Scientist: The site on this target is awkward. Helices offer acids, a histidine and an arginine, but right beside them lies a small greasy patch on strands. One nanobody surface has to satisfy charge and bury oil at the same time. The target is ribonuclease HII from Fokinia, an enzyme that cuts RNA paired with DNA.

Target sequence: MILPNNEIERQYKTRTVIGADECGVGSLVGPVVSAAVVYDERLLSLSINDSKKLSAKKREVIYEALMNLEVEYAVGAASIDEIEKLNILNAAKLSMQRAIKMLQSPNCVTLIDGNRTIEVLDATVIPIVKGDTKSVTIAAASIIAKVTRDTIIQHMSSRYSGYKLEQNMGYATKYHIDALRRNGSTQYHRKCMLKKVLCYT
Starting nanobody: QVQLVESGGGLVQAGGSLRLSCAASGIKSWSLAMAWYRQDPGKQRALVARIIDELYIDYDDSVKGRFTISRDNAKNTVHLQMNSLKPEDTAVYYCNAVRGRSGGNYWGQGTQVTVSS

This is the structural model for those sequences.
């Protein structure tokens, strides 16, 4: 298995390189969360893999290692209300813009995961398809975003038993859909995303 | 070494106000979830208020409307504004911070709040 590396980052030797990724676009619950990380050669020492391929325990180990290295990072989010007002794709863009703005400088280049660019004032933003598998910096951002969002959902789950949010993280598992049919939605559910998933009969 | 330090406790008359503060040290950037708990003699610590990011705030029903939790990301601090204090609010108050889901759970040493009638 080939780990994300610094080959893209190295193309920008004279610039500060930022990597960013979002988490939670497909979830029915809670905010969408993005993270941005400043490239640091020490990231290579952590053997960071794509956040989607790691167990929760392994993600937590890597997260703690990132925090112990004191890598420069920022987190941005878009609320449930913002998702309702904007739609999920624009809310994810907003969360990413919020994270990037906290780190941006005149000499930076920002690598984002995906095939869509975003506008950030005075910033160079480059989309990298499957960037979390290619760029170590995007991969680090994916870990931070995932751990951050999972922590938020875990605390939300303490208010509402019966949905197993601490396990499914708000995604539309069979159990979660069945629970929605039995108990209805909660204040933490993204109402705009529920109609398609519930398939009324 | 991550350390949480509370301040702002003390003795106050019923109806008065206090502002508790908690500062995190030993970490540059902090943190997903911060909370205030209280402990009465012989009981387990109980949640008073929790804030996660700017999007999730949760209060115990007994303090809702009287207490306000807030955070200052630039100073890495969390605050609890305690208004309309009652004698039953008397307790040791603890700051809590969580850095990850399972690993970074930190507590302060506590600050005494005493509300006299």
């Amino acid at each position: 298995m080939i780990l994300p590396n610094n080959e893209i980052e190295r193309q920008y030797k004279t610039r500060t390189v930022i990597g960013a990724d979002e988490c939670g676009v497909g979830s029915l619950v809670g905010p969408v969360v993005s993270a941005a990380v400043v490239y640091d050669e020490r990231l290579l020492s952590l053997s960071i893999n794509d956040s989607k391929k790691l167990s929760a325990k392994k993600r937590e180990v890597i997260y703690e290692a990132l925090m112990n290295l004191e890598v420069e990072y920022a987190v941005g989010a878009a609320s449930i209300d913002e998702i309702e007002k904007l739609n999920i794709l624009n809310a994810a863009k907003l969360s990413m813009q919020r994270a990037i703005k906290m780190l941006q400088s005149p000499n930076c280049v920002t690598l984002i995961d995906g095939n869509r660019t975003i506008e950030v004032l005075d910033a160079t933003v480059i989309p990298i398809v499957k960037g979390d598998t290619k760029s170590v910096t995007i991969a680090a951002a994916s870990i931070i975003a995932k751990v951050t969002r999972d922590t938020i959902i875990q605390h939300m789950s303490s208010r509402y038993s019966g949905y197993k949010l601490e396990q499914n993280m708000g995604y539309a598992t069979k159990y979660h859909i069945d629970a929605l049919r039995r108990n209805g939605s909660t204040q933490y559910h993204r109402k705009c995303m529920l109609k398609k998933v519930l398939c009324y009969t | 070494q991550v350390q949480l330090v509370e301040s702002g406790g003390g003795l106050v008359q019923a109806g008065g106000s206090l502002r508790l503060s908690c500062a995190a040290s030993g970490i540059k950037s902090w943190s997903l979830a911060m909370a205030w708990y209280r402990q009465d003699p012989g009981k387990q610590r109980a949640l008073v208020a929790r804030i996660i990011d700017e999007l999730y705030i949760d209060y115990d029903d007994s303090v809702k409307g009287r207490f306000t939790i807030s955070r200052d990301n630039a100073k890495n601090t969390v605050h609890l504004q305690m208004n309309s204090l009652k004698p039953e609010d008397t307790a040791v108050y603890y700051c809590n911070a969580v850095r990850g889901r399972s690993g970074g759970n930190y507590w302060g040493q506590g600050t005494q709040v005493t509300v006299s009638s």

Where does the starting design touch it?

Colleague: Numbering runs sequentially along each chain. In the binder's CDR1, L32 rests against target T148 and T151. In CDR2, R50 and I52 meet target H155, L55 reaches target A77 in the greasy patch, Y56 meets target M156 and Y188, and D58 pairs with target R159. In CDR3, R99 forms a salt bridge with target E64, and R101 sits near target E60 and D150. All of this is modelled, not measured: the structures are predictions, and every effect I describe rests on how a structure prediction model scores the interface.

Scientist: The first round changes two CDR3 arginines together, R99L and R101D. What happens?

Colleague: Predicted binding is strongly reduced, so the starting design stays the incumbent. R99 had its salt bridge with target E64 and also reached M67 and N68. R101 had a salt bridge with target D150, and its backbone hydrogen-bonded to E60. With both replaced, the model no longer settles on a reliable placement, so there are no new contacts to read. One likely factor is that R101D puts a negative charge among target acids, but the pair was tested together and the blame can't be divided.

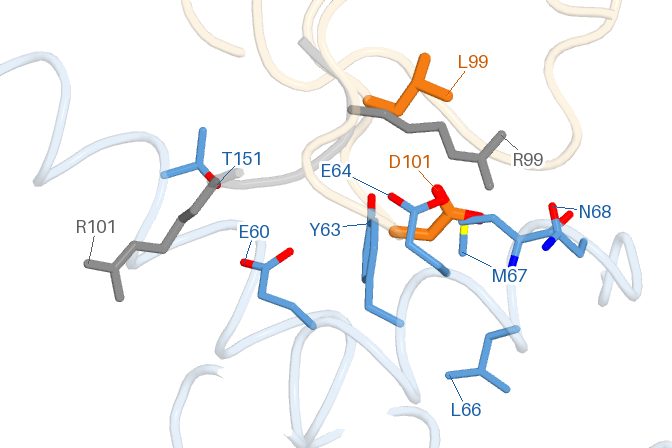
R99L and R101D laid onto the earlier design's pose, with the old side chains gray, the new ones orange and target residues including E60, E64 and M67 blue. These views use one predicted model apiece and draw its polar contacts as dashes; a bond that most other predictions lack is treated as absent in the text.

Scientist: Next is I52L in CDR2, again on the starting design. It only rearranges the same carbons. Does that matter?

Colleague: It does: predicted affinity is lower, and the incumbent stands. I52 lies against target I152 and H155. L52 keeps both and adds T151, so the contact list doesn't explain the drop. Leucine carries its branch further out than isoleucine, and perhaps that shape fits less well here, but that is a guess.

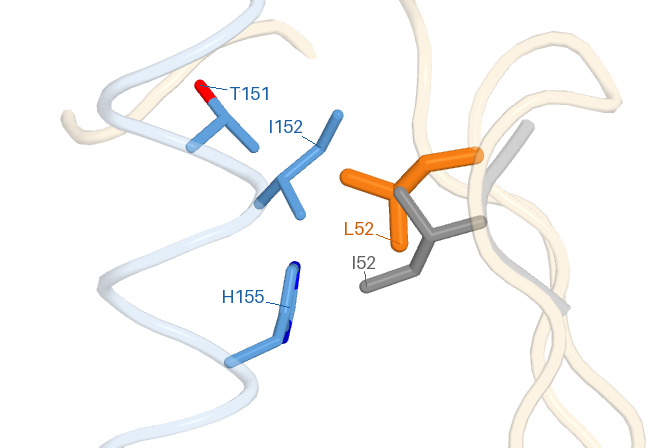
I52L beside target T151, I152 and H155.

Scientist: Then L32I in CDR1 comes together with Y56I in CDR2. What do the predictions say?

Colleague: Computed binding goes down by a wide margin, and the incumbent is unchanged. L32 had been covering target T148 and T151, while Y56 touched M156 and Y188 and hydrogen-bonded to Y188. The model gives no trustworthy placement for the double variant. Y56I removes both an aromatic ring and a hydroxyl, which probably hurts, though L32I may share the fault.

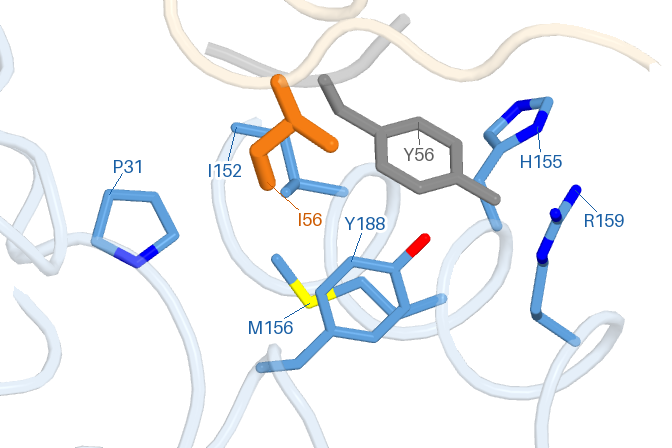
Y56I near target residues including I152, H155, M156 and Y188.

Scientist: What about Y56W on its own, still on the starting design?

Colleague: Predicted binding is improved, and this design becomes the incumbent. Y56 had a hydrogen bond to target Y188 as well as contact with M156. W56 gives up that bond but keeps touching both residues and extends to I152 and H155. The larger aromatic surface plausibly repays the lost bond.

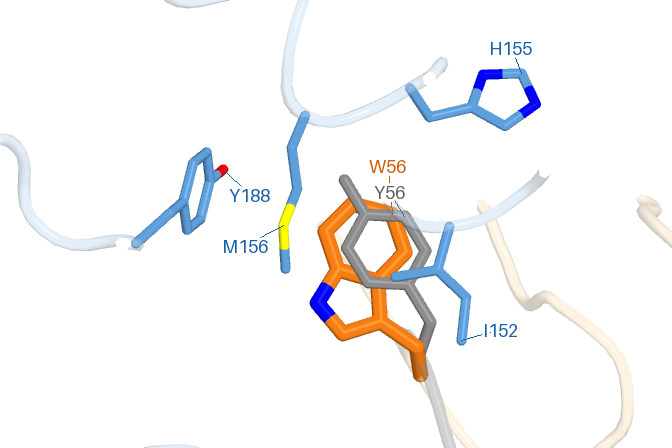
Y56W beside target I152, H155, M156 and Y188.

Scientist: With W56 in place, the neighbouring CDR2 tyrosine is replaced: Y59H. Does the target notice?

Colleague: Apparently not. Predicted binding is unchanged, and the incumbent is kept. Residue 59 meets target R159 through its backbone, and that hydrogen bond is there with either side chain. This suggests the side chain itself matters little.

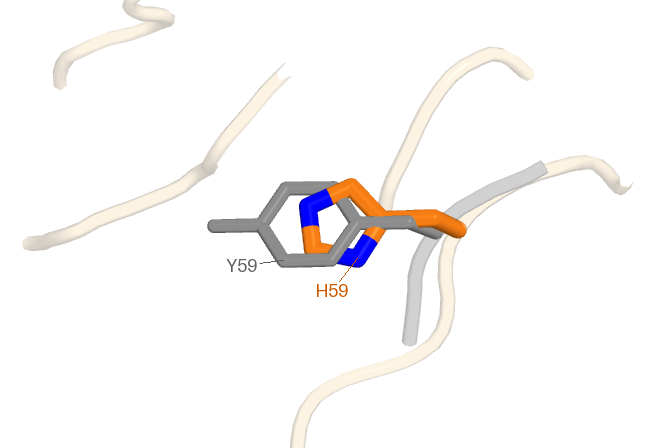
Y59H in CDR2, with no target residue close enough to be drawn.

Scientist: The following round pairs D53H with L55N, both in CDR2 facing the greasy patch. How does it fare?

Colleague: Badly: predicted affinity is much lower, and the W56 design remains the incumbent. H53 still touches target V75, as D53 did. L55, however, had been lying on V75, G76 and A77, and N55 makes only faint contact there. A polar amide is a poor partner for that nonpolar surface, which may account for much of the loss. K28 and I52 also lose contacts, and since the two substitutions came together, D53H can't be cleared.

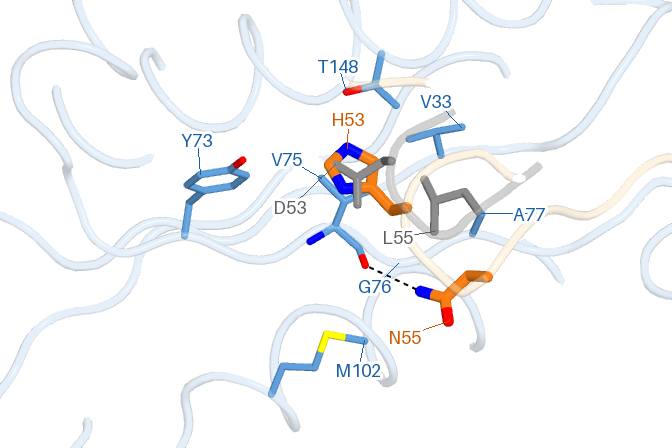
D53H and L55N near target residues including V33, V75, G76 and A77.

Scientist: Now E54T in CDR2 with S102Y in CDR3. Same question.

Colleague: Computed binding goes up, and the pair is carried forward as the new incumbent. Position 54 has no lasting target contact before or after. S102 only grazed target E60, whereas Y102 lies across A56, K57 and E60, and its backbone hydrogen-bonds to E60. The broad tyrosine ring filling that space is the likelier source of the gain, although E54T hasn't been tested apart from it.

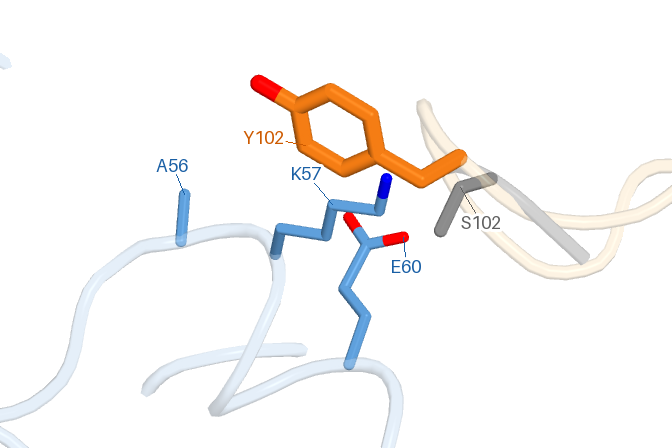
S102Y beside target A56, K57 and E60.

Scientist: On that new incumbent, CDR1 gets L32F. Is there room for a ring?

Colleague: The model suggests not: predicted binding is reduced, and the incumbent holds. L32 sits against target T151, but F32 finds no stable partner on the target. S29 also loses M67, while R99 picks up contact with Y63 and E64. Phenylalanine is bulkier than leucine, and probably can't use the same small space.

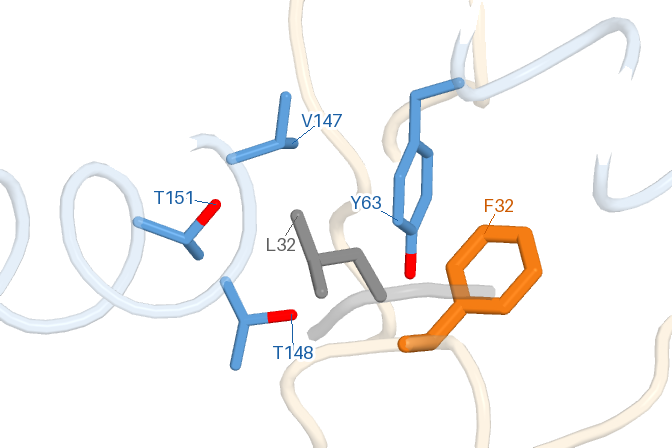
L32F near target Y63, V147, T148 and T151.

Scientist: Then D53G in CDR2 and G100A in CDR3 are tried together. One loses a side chain and the other gains a methyl. Where does that land?

Colleague: Lower in predicted affinity, so the incumbent stays. G53 drops the contact D53 had with target V75. A100 goes the other way, from a faint touch on E60 to real contact with E60 and Y63. The lost contact at 53 could be the cause, but the round doesn't separate the two, and an added contact at 100 is no proof of benefit.

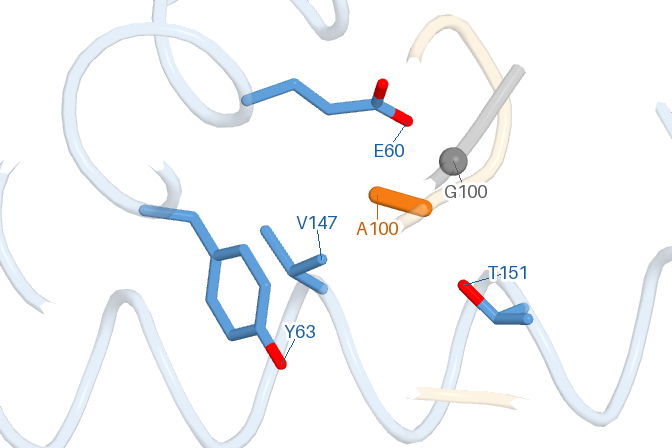
G100A near target E60, Y63, V147 and T151.

Scientist: Y102 arrived alongside another substitution. What does Y102K show?

Colleague: Computed binding goes down, and Y102 stays in the incumbent. The tyrosine's contacts with target A56 and K57 vanish, as does the backbone hydrogen bond to E60, and K102 just brushes E60. Lysine could in principle attract that acid, but no salt bridge appears, and its positive charge sits near target K57. Because this is a single substitution, it supports tyrosine at 102 directly.

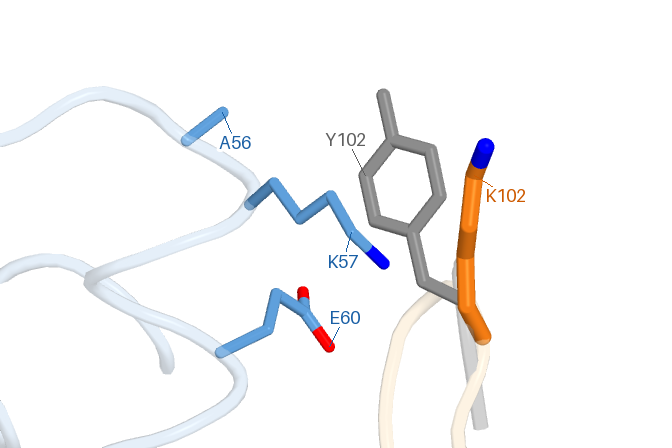
Y102K beside target A56, K57 and E60.

Scientist: W56 brought a large ring into CDR2. What if I52 gets one too, as I52W?

Colleague: Predicted binding is reduced, and the incumbent keeps I52. W52 touches the same target residues as before, T151, I152 and H155. The change shows up next door, where L55 loses V33, V75 and G76 in the greasy patch, although T54 gains V75 and A77. The bulk at 52 probably shifts the loop at its neighbour's expense.

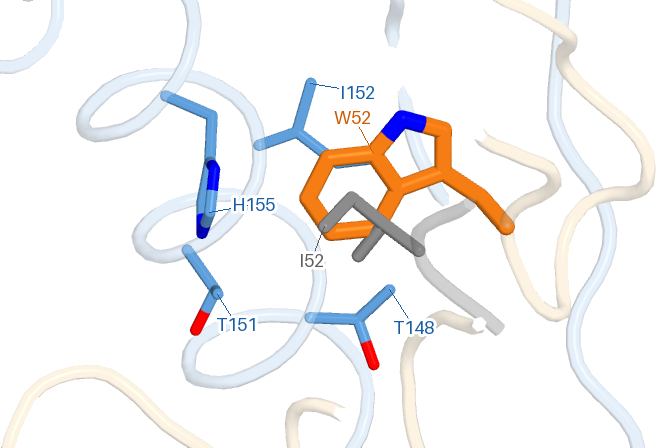
I52W beside target T148, T151, I152 and H155.

Scientist: R50 has been there since the start. What does R50G do?

Colleague: Predicted affinity is lower, and R50 stays. It hydrogen-bonds to target H155 and lies against it, while G50 has no side chain to do either. Other contacts slip as well: L55 leaves V33, the backbone bond from Y59 to R159 goes, and so does a salt bridge from D61 to R159. New polar contacts from D58 and R101 don't make up for it. Losing the direct contact with H155 is the simplest explanation.

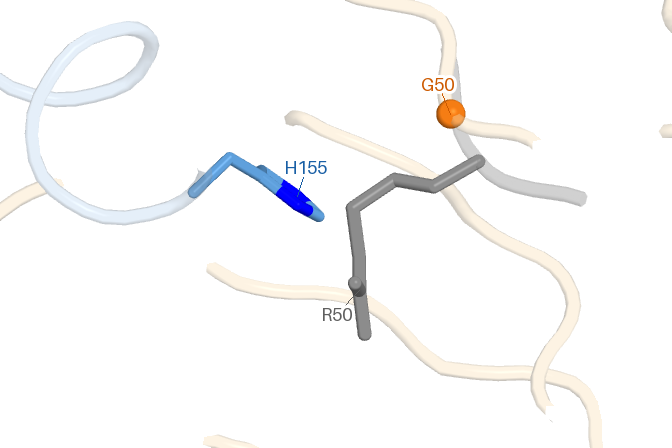
R50G near target H155.

Scientist: The two CDR3 arginines come up again, this time as R99P with R101N. Is the outcome like the first round?

Colleague: No, predicted binding is unchanged, and the incumbent is kept. P99 loses the salt bridge with target E64 and gains nothing steady. N101 keeps the backbone hydrogen bond to E60, and its side chain now bonds to E60 and Q154. Neutral, polar asparagine probably sits more easily beside E60 than aspartate would. Since the two moved together, a loss at one position could be hiding a gain at the other.

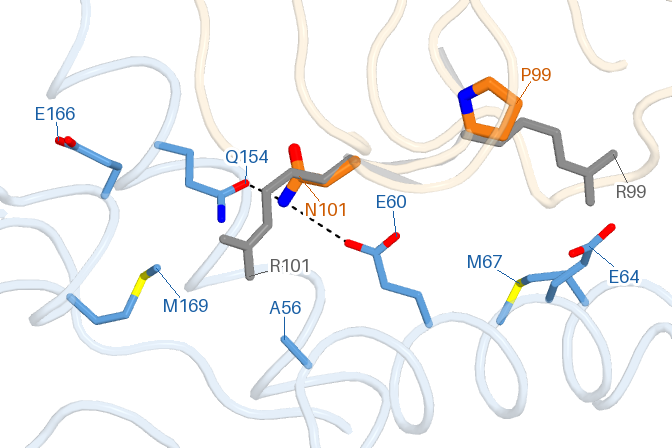
R99P and R101N near target residues including E60, E64 and Q154.

Scientist: Next, I52V in CDR2 with R99L in CDR3. One trims a methylene and the other discards a charge. Which way does it go?

Colleague: Up: predicted binding is improved, and this pair becomes part of the incumbent. V52 keeps target T151 and I152 but lets go of H155. L99 swaps the salt bridge with E64 for plain contact with the same residue. On paper that is a net loss, so the contacts don't explain the gain, and neither substitution can claim it alone.

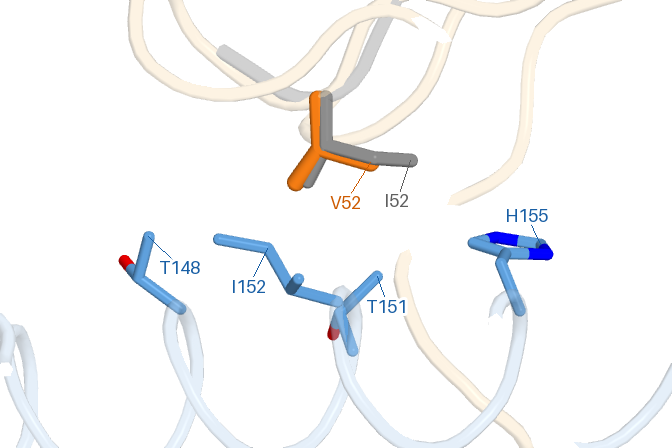
I52V beside target T148, T151, I152 and H155.

Scientist: And L55W, on that incumbent? The greasy patch might take a larger side chain.

Colleague: Computed binding goes down, and L55 is retained. W55 still covers target V33, V75 and A77, adds P31 and I152, and loses G76. K28 even gains a salt bridge with E70. More contact without more predicted affinity suggests that tryptophan is too large to sit well here, though the contacts don't show that directly.

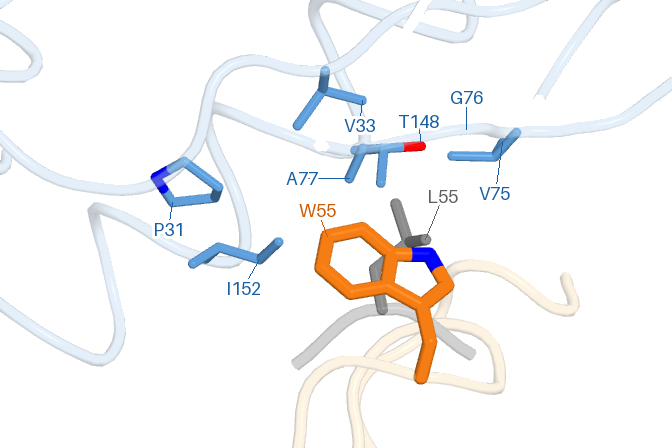
L55W near target residues including P31, V33, V75, A77 and I152.

Scientist: So which design is the best overall?

Colleague: The one from the I52V and R99L round. It carries I52V, E54T, Y56W, R99L and S102Y, and its predicted affinity is far higher than the starting design's. The model is confident in the interface, but whether it really binds is unknown.

Final nanobody: QVQLVESGGGLVQAGGSLRLSCAASGIKSWSLAMAWYRQDPGKQRALVARIVDTLWIDYDDSVKGRFTISRDNAKNTVHLQMNSLKPEDTAVYYCNAVLGRYGGNYWGQGTQVTVSS

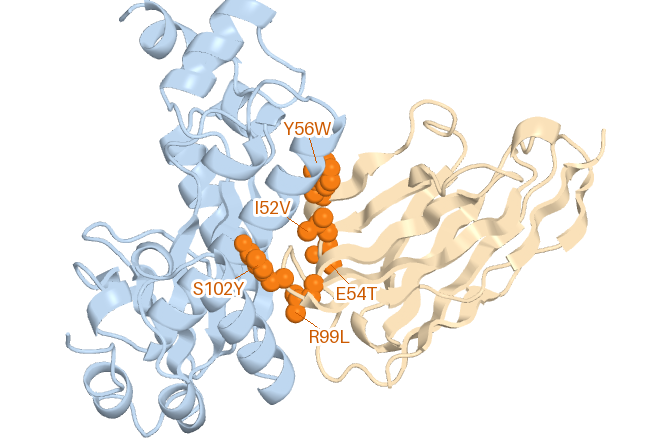
The whole final complex, with the target pale blue, the binder pale orange and the side chains that differ from the start shown as orange spheres.

Scientist: What does this target want from a binder, then?

Colleague: For the greasy patch at target V33, V75, G76 and A77, the predictions favor leucine at 55. Tryptophan lowers the prediction, and asparagine did badly in company with D53H. Beside it, 56 favors a broad aromatic, with tryptophan ahead of tyrosine over I152, H155 and M156. Position 52 wants something compact and branched: leucine and tryptophan each cost predicted affinity, while valine is known only from a favorable pair.

Scientist: And the polar side?

Colleague: Keep R50 for target H155. Keep D58 too, as its salt bridge with R159 persists in the final model, though no round tests it. At 102, tyrosine suits A56, K57 and E60, and lysine does not. At 101, avoid aspartate near E60 and D150, with the caution that it was tried only alongside R99L. The salt bridge from R99 to E64 looks dispensable, since leucine and proline both appear in pairs that hold or improve the prediction. L32 should stay: phenylalanine loses its place by T151, and isoleucine failed only in company. Position 59 seems free to vary, at least to histidine.

Scientist: So contact counting alone would mislead.

Colleague: Yes. I52L and L55W both gain neighbours and still fall in the predictions. What they favor here is side chains of the right size and polarity for each spot, rather than the most contact.